# Tuning a minibinder against a Pseudoalteromonas carrier domain

The target is a carrier domain-containing protein from Pseudoalteromonas, possibly just one domain of it.

Target sequence: MNSAELKSFFSDFLEQRGVEVAEGDIEQYNFVEEGALDSFELLSMILQIESQFGVKVTPSELMDESNAQLGALINTILAK

Starting binder: SFFFLSPAERRELTRRKIRLIEEAGEEGDARVFERLYRLIERSFRRDPGHPILRDLYEEARRIFRRLQ

Computed backbone of the complex, before any changes:
């Protein structure tokens, strides 16, 4: 598991839900501030990360302001 | 995708989502939980006829009130 795989996962997840984020912007994307994903989708994202990468992300980590941008969240996942 | 899941699979995924909310409440950080609760509340208010969003909201509201 590496940064490129996680960026691809988040890009695909967002695209499937009608959210297109330019390649250069994915690390800065803020899923809470943008408001494009509902709570069902965000909790589904957590479950899919566990299924695909074997890494548990908690809702508390997802809601932590330090992880609000995907670049920071990716670094949190990589450190697990 | 969600559309290809059986009713049993959908119920199991919903239970897992509810368990995630419960785990966040067990951590006891009321400020972080409030952010989760407000997201869940907003999602429910945007689509209040959605039974899964309602179930998530009811669970989150119960936990939020307990943490006050």
């Amino acid at each position: 598991m590496n940064s490129a795989e996680l960026k691809s996962f988040f890009s695909d997840f967002l695209e499937q839900r009608g959210v297109e984020v330019a390649e250069g912007d994915i690390e800065q994307y803020n899923f809470v501030e943008e408001g494009a994903l509902d709570s069902f989708e965000l909790l589904s994202m957590i479950l899919q990360i566990e299924s695909q990468f074997g890494v548990k992300v908690t809702p508390s980590e997802l809601m932590d302001e330090s992880n609000a941008q995907l670049g920071a969240l990716i670094n949190t996942i990589l450190a697990k | 995708s969600f559309f290809f899941l059986s009713p049993a699979e959908r119920r199991e995924l919903t239970r897992r989502k509810i368990r995630l909310i419960e785990e966040a409440g067990e951590e006891g950080d009321a400020r972080v939980f409030e952010r989760l609760y407000r997201l869940i509340e907003r999602s429910f208010r945007r689509d209040p006829g959605h039974p899964i969003l309602r179930d998530l909201y009811e669970e989150a509201r119960r936990i939020f009130r307990r943490l006050q």

The 68-residue binder sits against the target with three helices. Helix 1 lays Lys17, Leu20 and Ile21 on a hydrophobic patch made of target Phe40, Leu43, Ile46, Leu47 and Pro59. Helix 2 runs from target Met63 to Asp38 and Ser39, while helix 3 and the loop before it cover target Phe40. Salt bridges join binder Arg16, Glu23 and Arg35 to target Glu50, Lys56 and Glu65, respectively.

Every structure and binding verdict here comes from computation, not experiment. Each design is compared with its parent, the best design up to that point.

## 1. A24L

How does leucine fare in place of Ala24 in binder helix 1?

Prediction: This design is a poorer predicted binder, so the parent stays. Alanine only grazes target Pro59 and Ser60, whereas leucine packs against both. Binder Ser43 gains a hydrogen bond to target Ser39, but binder Val32 leaves target Ser60 and binder Arg35 loses its packing and salt bridge with target Glu65. Those losses may outweigh the gains.

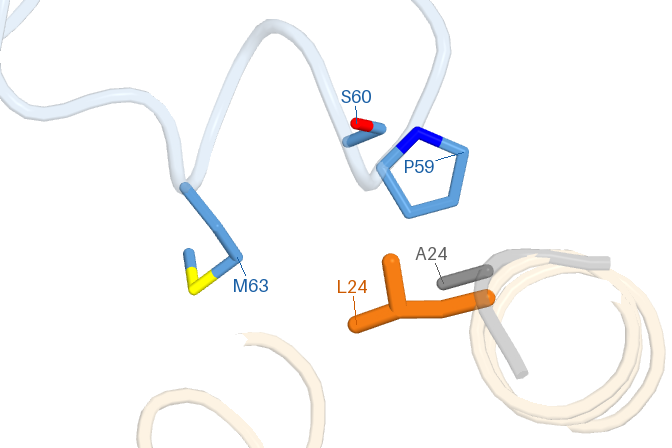
A24L beside target Pro59, Ser60 and Met63, with the old side chain gray, the new one orange and target residues blue. Here and below, any dashes link polar atoms that lie close in one sampled model; the description keeps to bonds found in a majority of the models.

## 2. R35K and L36R

What follows from putting lysine at 35 and arginine at 36 in binder helix 2?

Prediction: The design is far less likely to bind, by the model, and is dropped. No reliable pose emerges. In the parent, Arg35 hydrogen-bonds to the backbone of target Met63 and pairs with Glu65, while Leu36 rests on target Pro59 and Met63. A charge on that nonpolar surface could be costly, though the lysine may also matter.

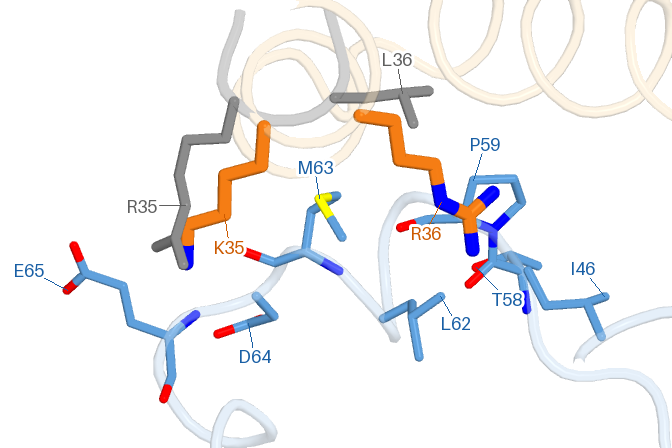
R35K and L36R, laid onto the parent's pose, near target Pro59, Met63 and Glu65.

## 3. L13V and L56R

What if the binder takes valine at 13 in helix 1 and arginine at 56 in helix 3?

Prediction: It is expected to be a much weaker binder, and neither edit is kept. Its placement on the target is uncertain. The parent's Leu13 only brushes target Leu47, but Leu56 packs against target Phe40 and Leu43. Arginine among these hydrophobic groups is the likelier problem, although the edits are not tested separately.

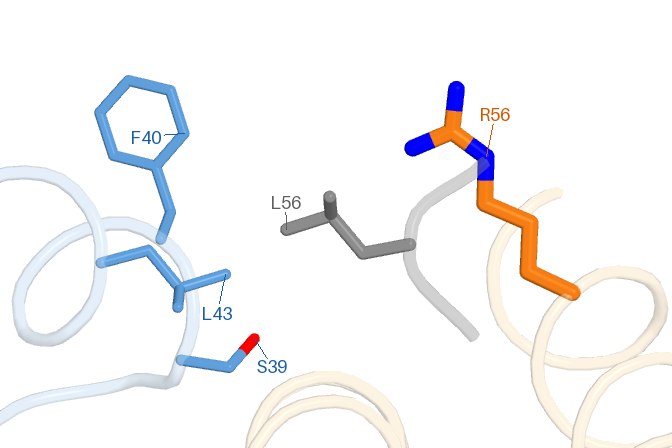
L56R, laid onto the parent's pose, near target Ser39, Phe40 and Leu43.

## 4. K17R and E23N

How does the binder respond to arginine at 17 and asparagine at 23, both in helix 1?

Prediction: It is predicted to bind far worse, leaving the parent in place. The model finds no dependable arrangement. Lys17 originally lies across target Phe40, Leu43 and Leu47 and hydrogen-bonds to Ser44, while Glu23 pairs with target Lys56. Arginine's bulk, the removal of Glu23's charge, or both could be responsible.

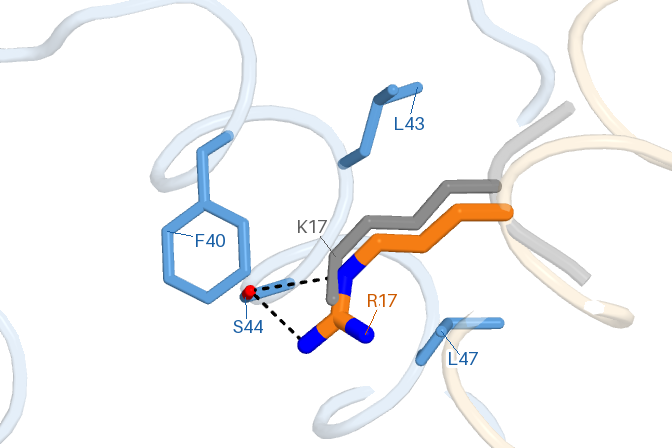
K17R with target Phe40, Leu43, Ser44 and Leu47.

## 5. K17Q

What does glutamine do in place of Lys17 in binder helix 1?

Prediction: This design is a better predicted binder and becomes the parent. Gln17 gives up target Leu47 but still packs on Phe40 and Leu43, keeps the hydrogen bond to Ser44 and adds one to the Phe40 backbone. Binder Leu13 also settles on target Phe40, while the salt bridges of binder Arg16 and Arg35 disappear. A neutral amide, able to donate and accept hydrogen bonds, plausibly suits this largely nonpolar site better than a charge.

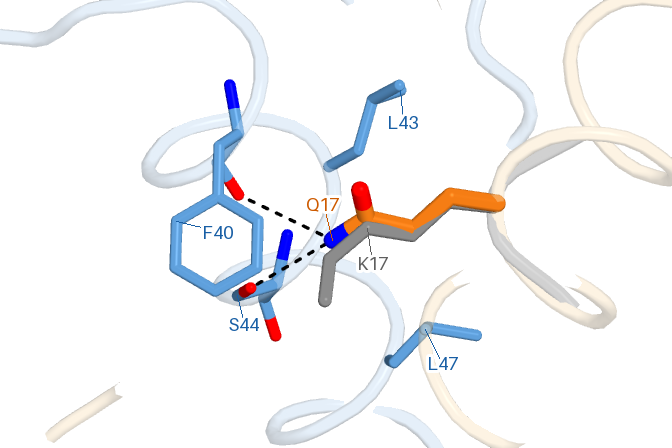
K17Q with target Phe40, Leu43, Ser44 and Leu47.

## 6. L56Y

How does tyrosine compare with Leu56 in binder helix 3?

Prediction: The design ranks lower and is set aside. In this parent, leucine touches only target Leu43, whereas tyrosine also reaches Phe40. Binder Arg35 regains its salt bridge, and binder Arg46 bonds to the backbone of target Gly35. However, binder Ile52 and Leu53 both lose target Phe40, suggesting that the ring displaces useful neighbours.

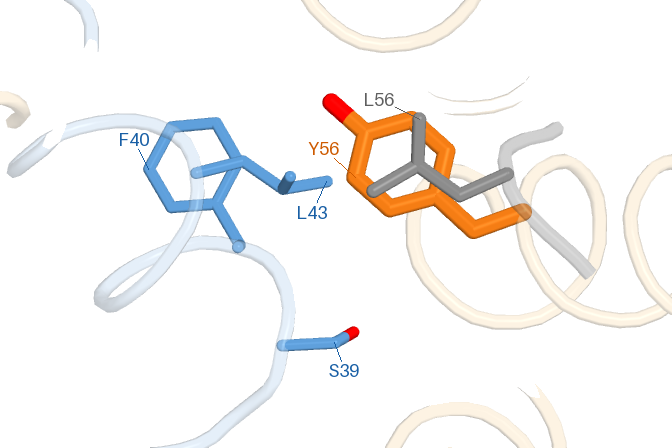
L56Y with target Ser39, Phe40 and Leu43.

## 7. R16Q and L36F

What comes of glutamine at 16 in binder helix 1 plus phenylalanine at 36 in helix 2?

Prediction: A weaker binder is expected, so the parent stands. Gln16 packs on target Leu47 as arginine does. Phe36 keeps target Pro59 and Met63 and adds Leu43. Binder Leu53 gains target Asp38, but binder Arg35 stops packing on target Met63 and binder Leu39 leaves target Ser39. The ring may unsettle helix 2, though either edit could be at fault.

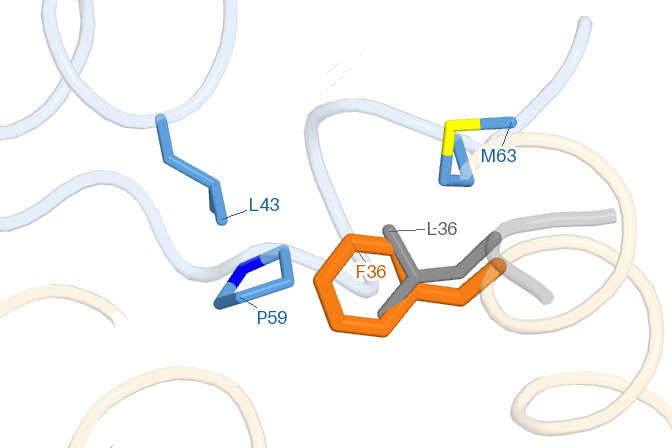
L36F with target Leu43, Pro59 and Met63.

## 8. S43N

What happens when asparagine replaces Ser43 in binder helix 2?

Prediction: The design ranks far lower and is not kept. Like serine, asparagine contacts target Asp38 and hydrogen-bonds to the Ser39 backbone, and it adds another bond to Ser39. Yet binder Leu36, Leu39 and Leu53 lose their packing on target Pro59, Leu42 and Phe40, respectively. The new bond may come at the price of a looser hydrophobic fit.

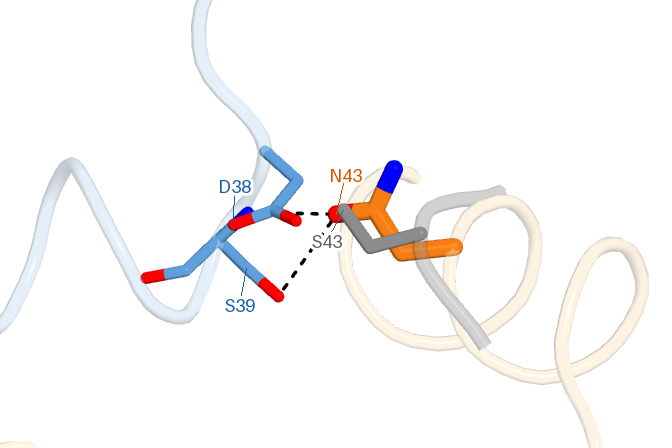
S43N with target Asp38 and Ser39.

## 9. I21L and L36F

How does the binder fare with leucine at 21 in helix 1 and phenylalanine at 36 in helix 2?

Prediction: By the model it is much less likely to bind, and both edits are discarded. No pose is trustworthy. In the parent, Ile21 packs on target Leu43, and Leu36 on target Pro59 and Met63. Since Phe36 reaches target Leu43 in design 7, the new side chains might compete there, but this is conjecture.

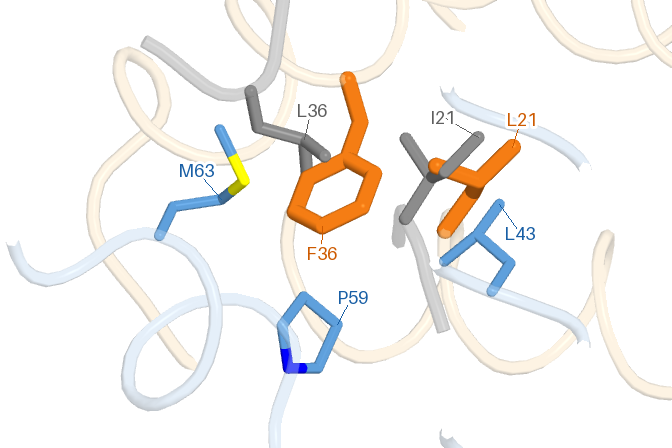
L36F and I21L with target Leu43, Pro59 and Met63.

## 10. A24L and S43D

What results from leucine at 24 in binder helix 1 together with aspartate at 43 in helix 2?

Prediction: This design is predicted to bind better, and both edits carry forward. Leu24 extends alanine's contact with target Pro59 to Ser60. Asp43 retains serine's bond to the backbone of target Ser39 and adds another to that residue, despite sitting near the like charge of target Asp38. Binder His50 gains target Phe40, while binder Val32, Arg35 and Leu36 each lose some packing.

Neither edit can take sole credit. A24L alone ranks lower on the starting design, and Asn43 makes similar hydrogen bonds yet fares poorly, so the contacts do not fully explain the gain.

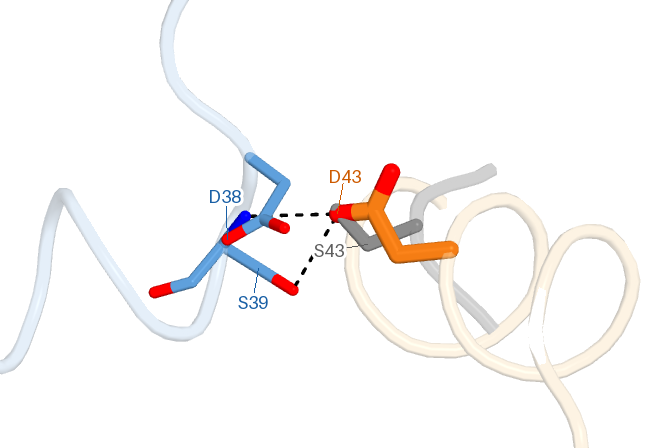
S43D with target Asp38 and Ser39.

## 11. L36F

What does phenylalanine do on its own at position 36 in binder helix 2?

Prediction: It yields a poorer predicted binder, so Leu36 stays. Leucine here touches only target Met63. The ring adds target Ser39 and Leu43, and binder Leu56 gains target Leu43 too. The wider contact does not explain the decline, though an awkward fit would be consistent with every Phe36 design so far.

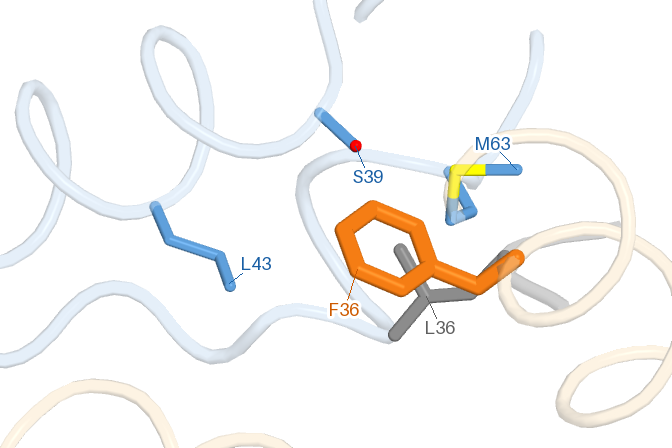
L36F with target Ser39, Leu43 and Met63.

## 12. R16Q and E23Q

What if Arg16 and Glu23 in binder helix 1 both become glutamine?

Prediction: The design is less likely to bind, by the model, and the parent remains. Gln16 preserves the packing on target Leu47, but Gln23 barely reaches target Lys56, with which glutamate forms a salt bridge. Losing that charge pair is a plausible cause, although R16Q may contribute.

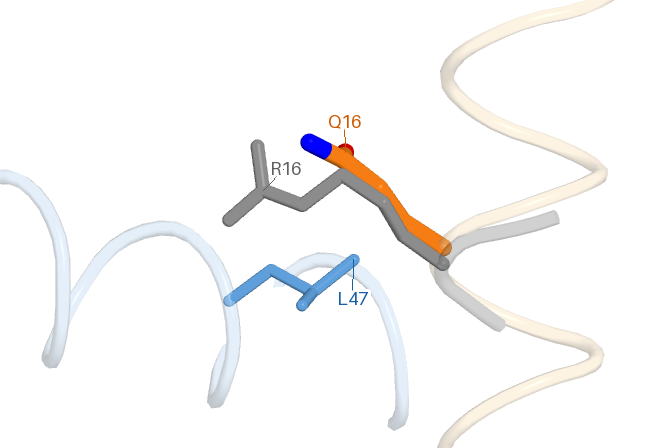
R16Q with target Leu47.

## 13. L24M

How does methionine compare with Leu24 in binder helix 1?

Prediction: This design is expected to be a weaker binder and is dropped. Methionine keeps target Pro59 but not Ser60, and binder Leu36 loses target Met63. Branched leucine may fill this spot better than a flexible, unbranched chain.

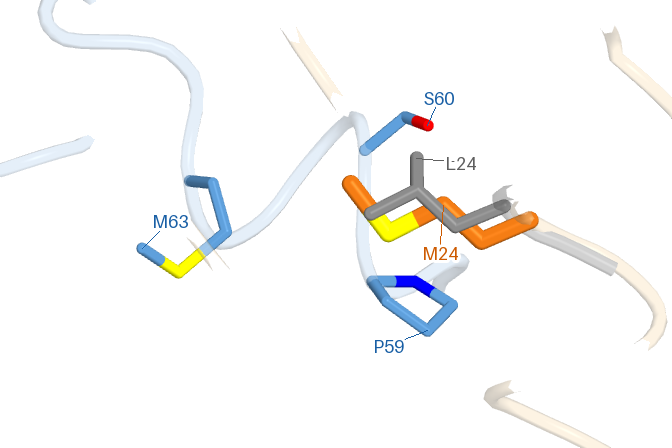
L24M with target Pro59, Ser60 and Met63.

## 14. G28A

What does alanine do in place of Gly28, in the loop after binder helix 1?

Prediction: The design is predicted to bind worse, so glycine is retained. Neither residue makes a lasting contact with the target. The turn may need backbone angles that glycine adopts more easily.

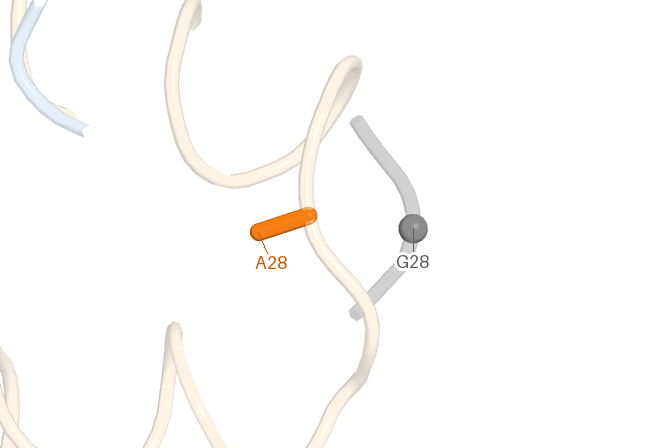
G28A, with no target residue close enough to be drawn.

## 15. V32T

How does threonine fare in place of Val32 in binder helix 2?

Prediction: The design ranks about level with the parent, which stays. Valine just grazes target Met63, while threonine packs against it. Their similar branched shapes may make them interchangeable at this edge of the interface.

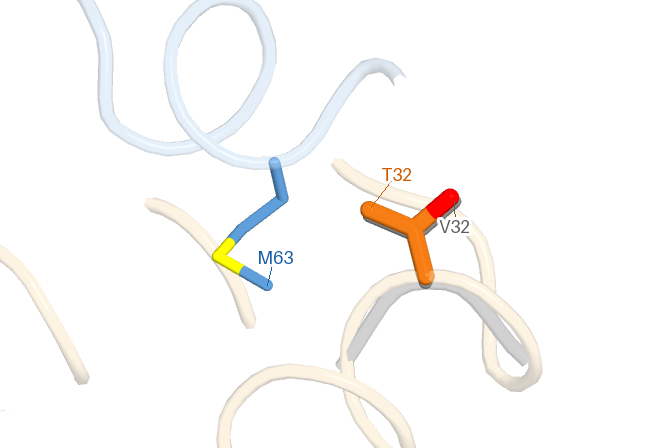
V32T with target Met63.

## 16. L20I

What happens when isoleucine replaces Leu20 in binder helix 1?

Prediction: The result is a far poorer predicted binder, and leucine is kept. Both side chains pack on target Leu43, Ile46, Leu47 and Pro59, and binder Arg35 even gains target Glu65, so the contacts do not account for the drop. Isoleucine branches nearer the backbone, which may spoil the fit or strain the helix.

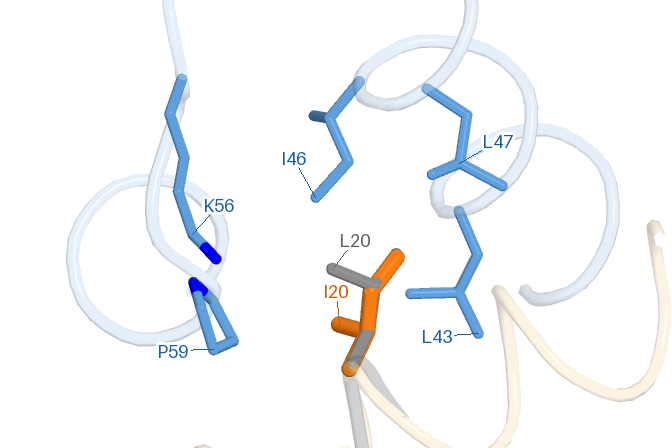
L20I with target Leu43, Ile46, Leu47, Lys56 and Pro59.

## The best design

Design 10, carrying K17Q, A24L and S43D, is the best overall. It ranks far higher than the start, and its interface is modelled with confidence.

Final binder: SFFFLSPAERRELTRRQIRLIEELGEEGDARVFERLYRLIERDFRRDPGHPILRDLYEEARRIFRRLQ

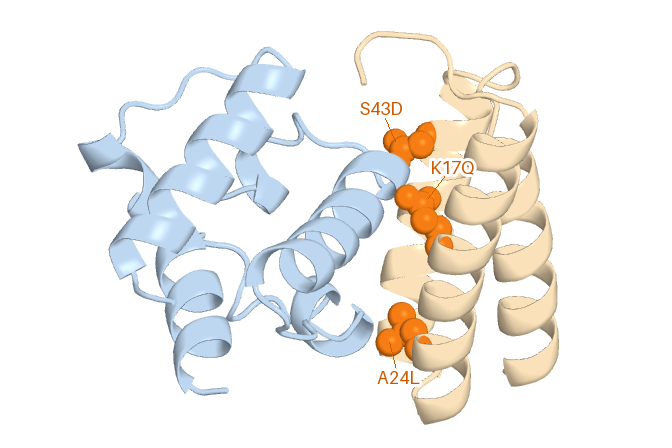
The final complex, with the target pale blue, the binder pale orange and side chains that differ from the start as orange spheres.

## What this target wants

The predictions favor a closely fitted hydrophobic centre. Binder Leu20 sits among target Leu43, Ile46, Leu47 and Pro59, with binder Ile21 and Arg16 alongside. Binder Leu36 and Leu39 cover target Met63, and binder Leu13, His50, Ile52 and Leu53 surround target Phe40.

Among polar contacts, they favor neutral Gln17, bonded to target Ser44 and the Phe40 backbone. The best design also keeps binder Glu23 against target Lys56, Glu27 against target Ser60 and Arg35 against the target Met63 backbone. Binder Leu24, on target Pro59 and Ser60, and Asp43, at target Ser39, are supported as a pair. Binder position 32 tolerates valine or threonine, and the loop prefers Gly28.

The predictions disfavor aromatic rings at binder positions 36 and 56, isoleucine at 20, methionine at 24 and asparagine at 43. Arginine at 17, 36 or 56 and removal of the charge at 23 also look risky, though each is tested only alongside another edit. An added contact is no guarantee of better predicted binding, especially when packing is lost elsewhere.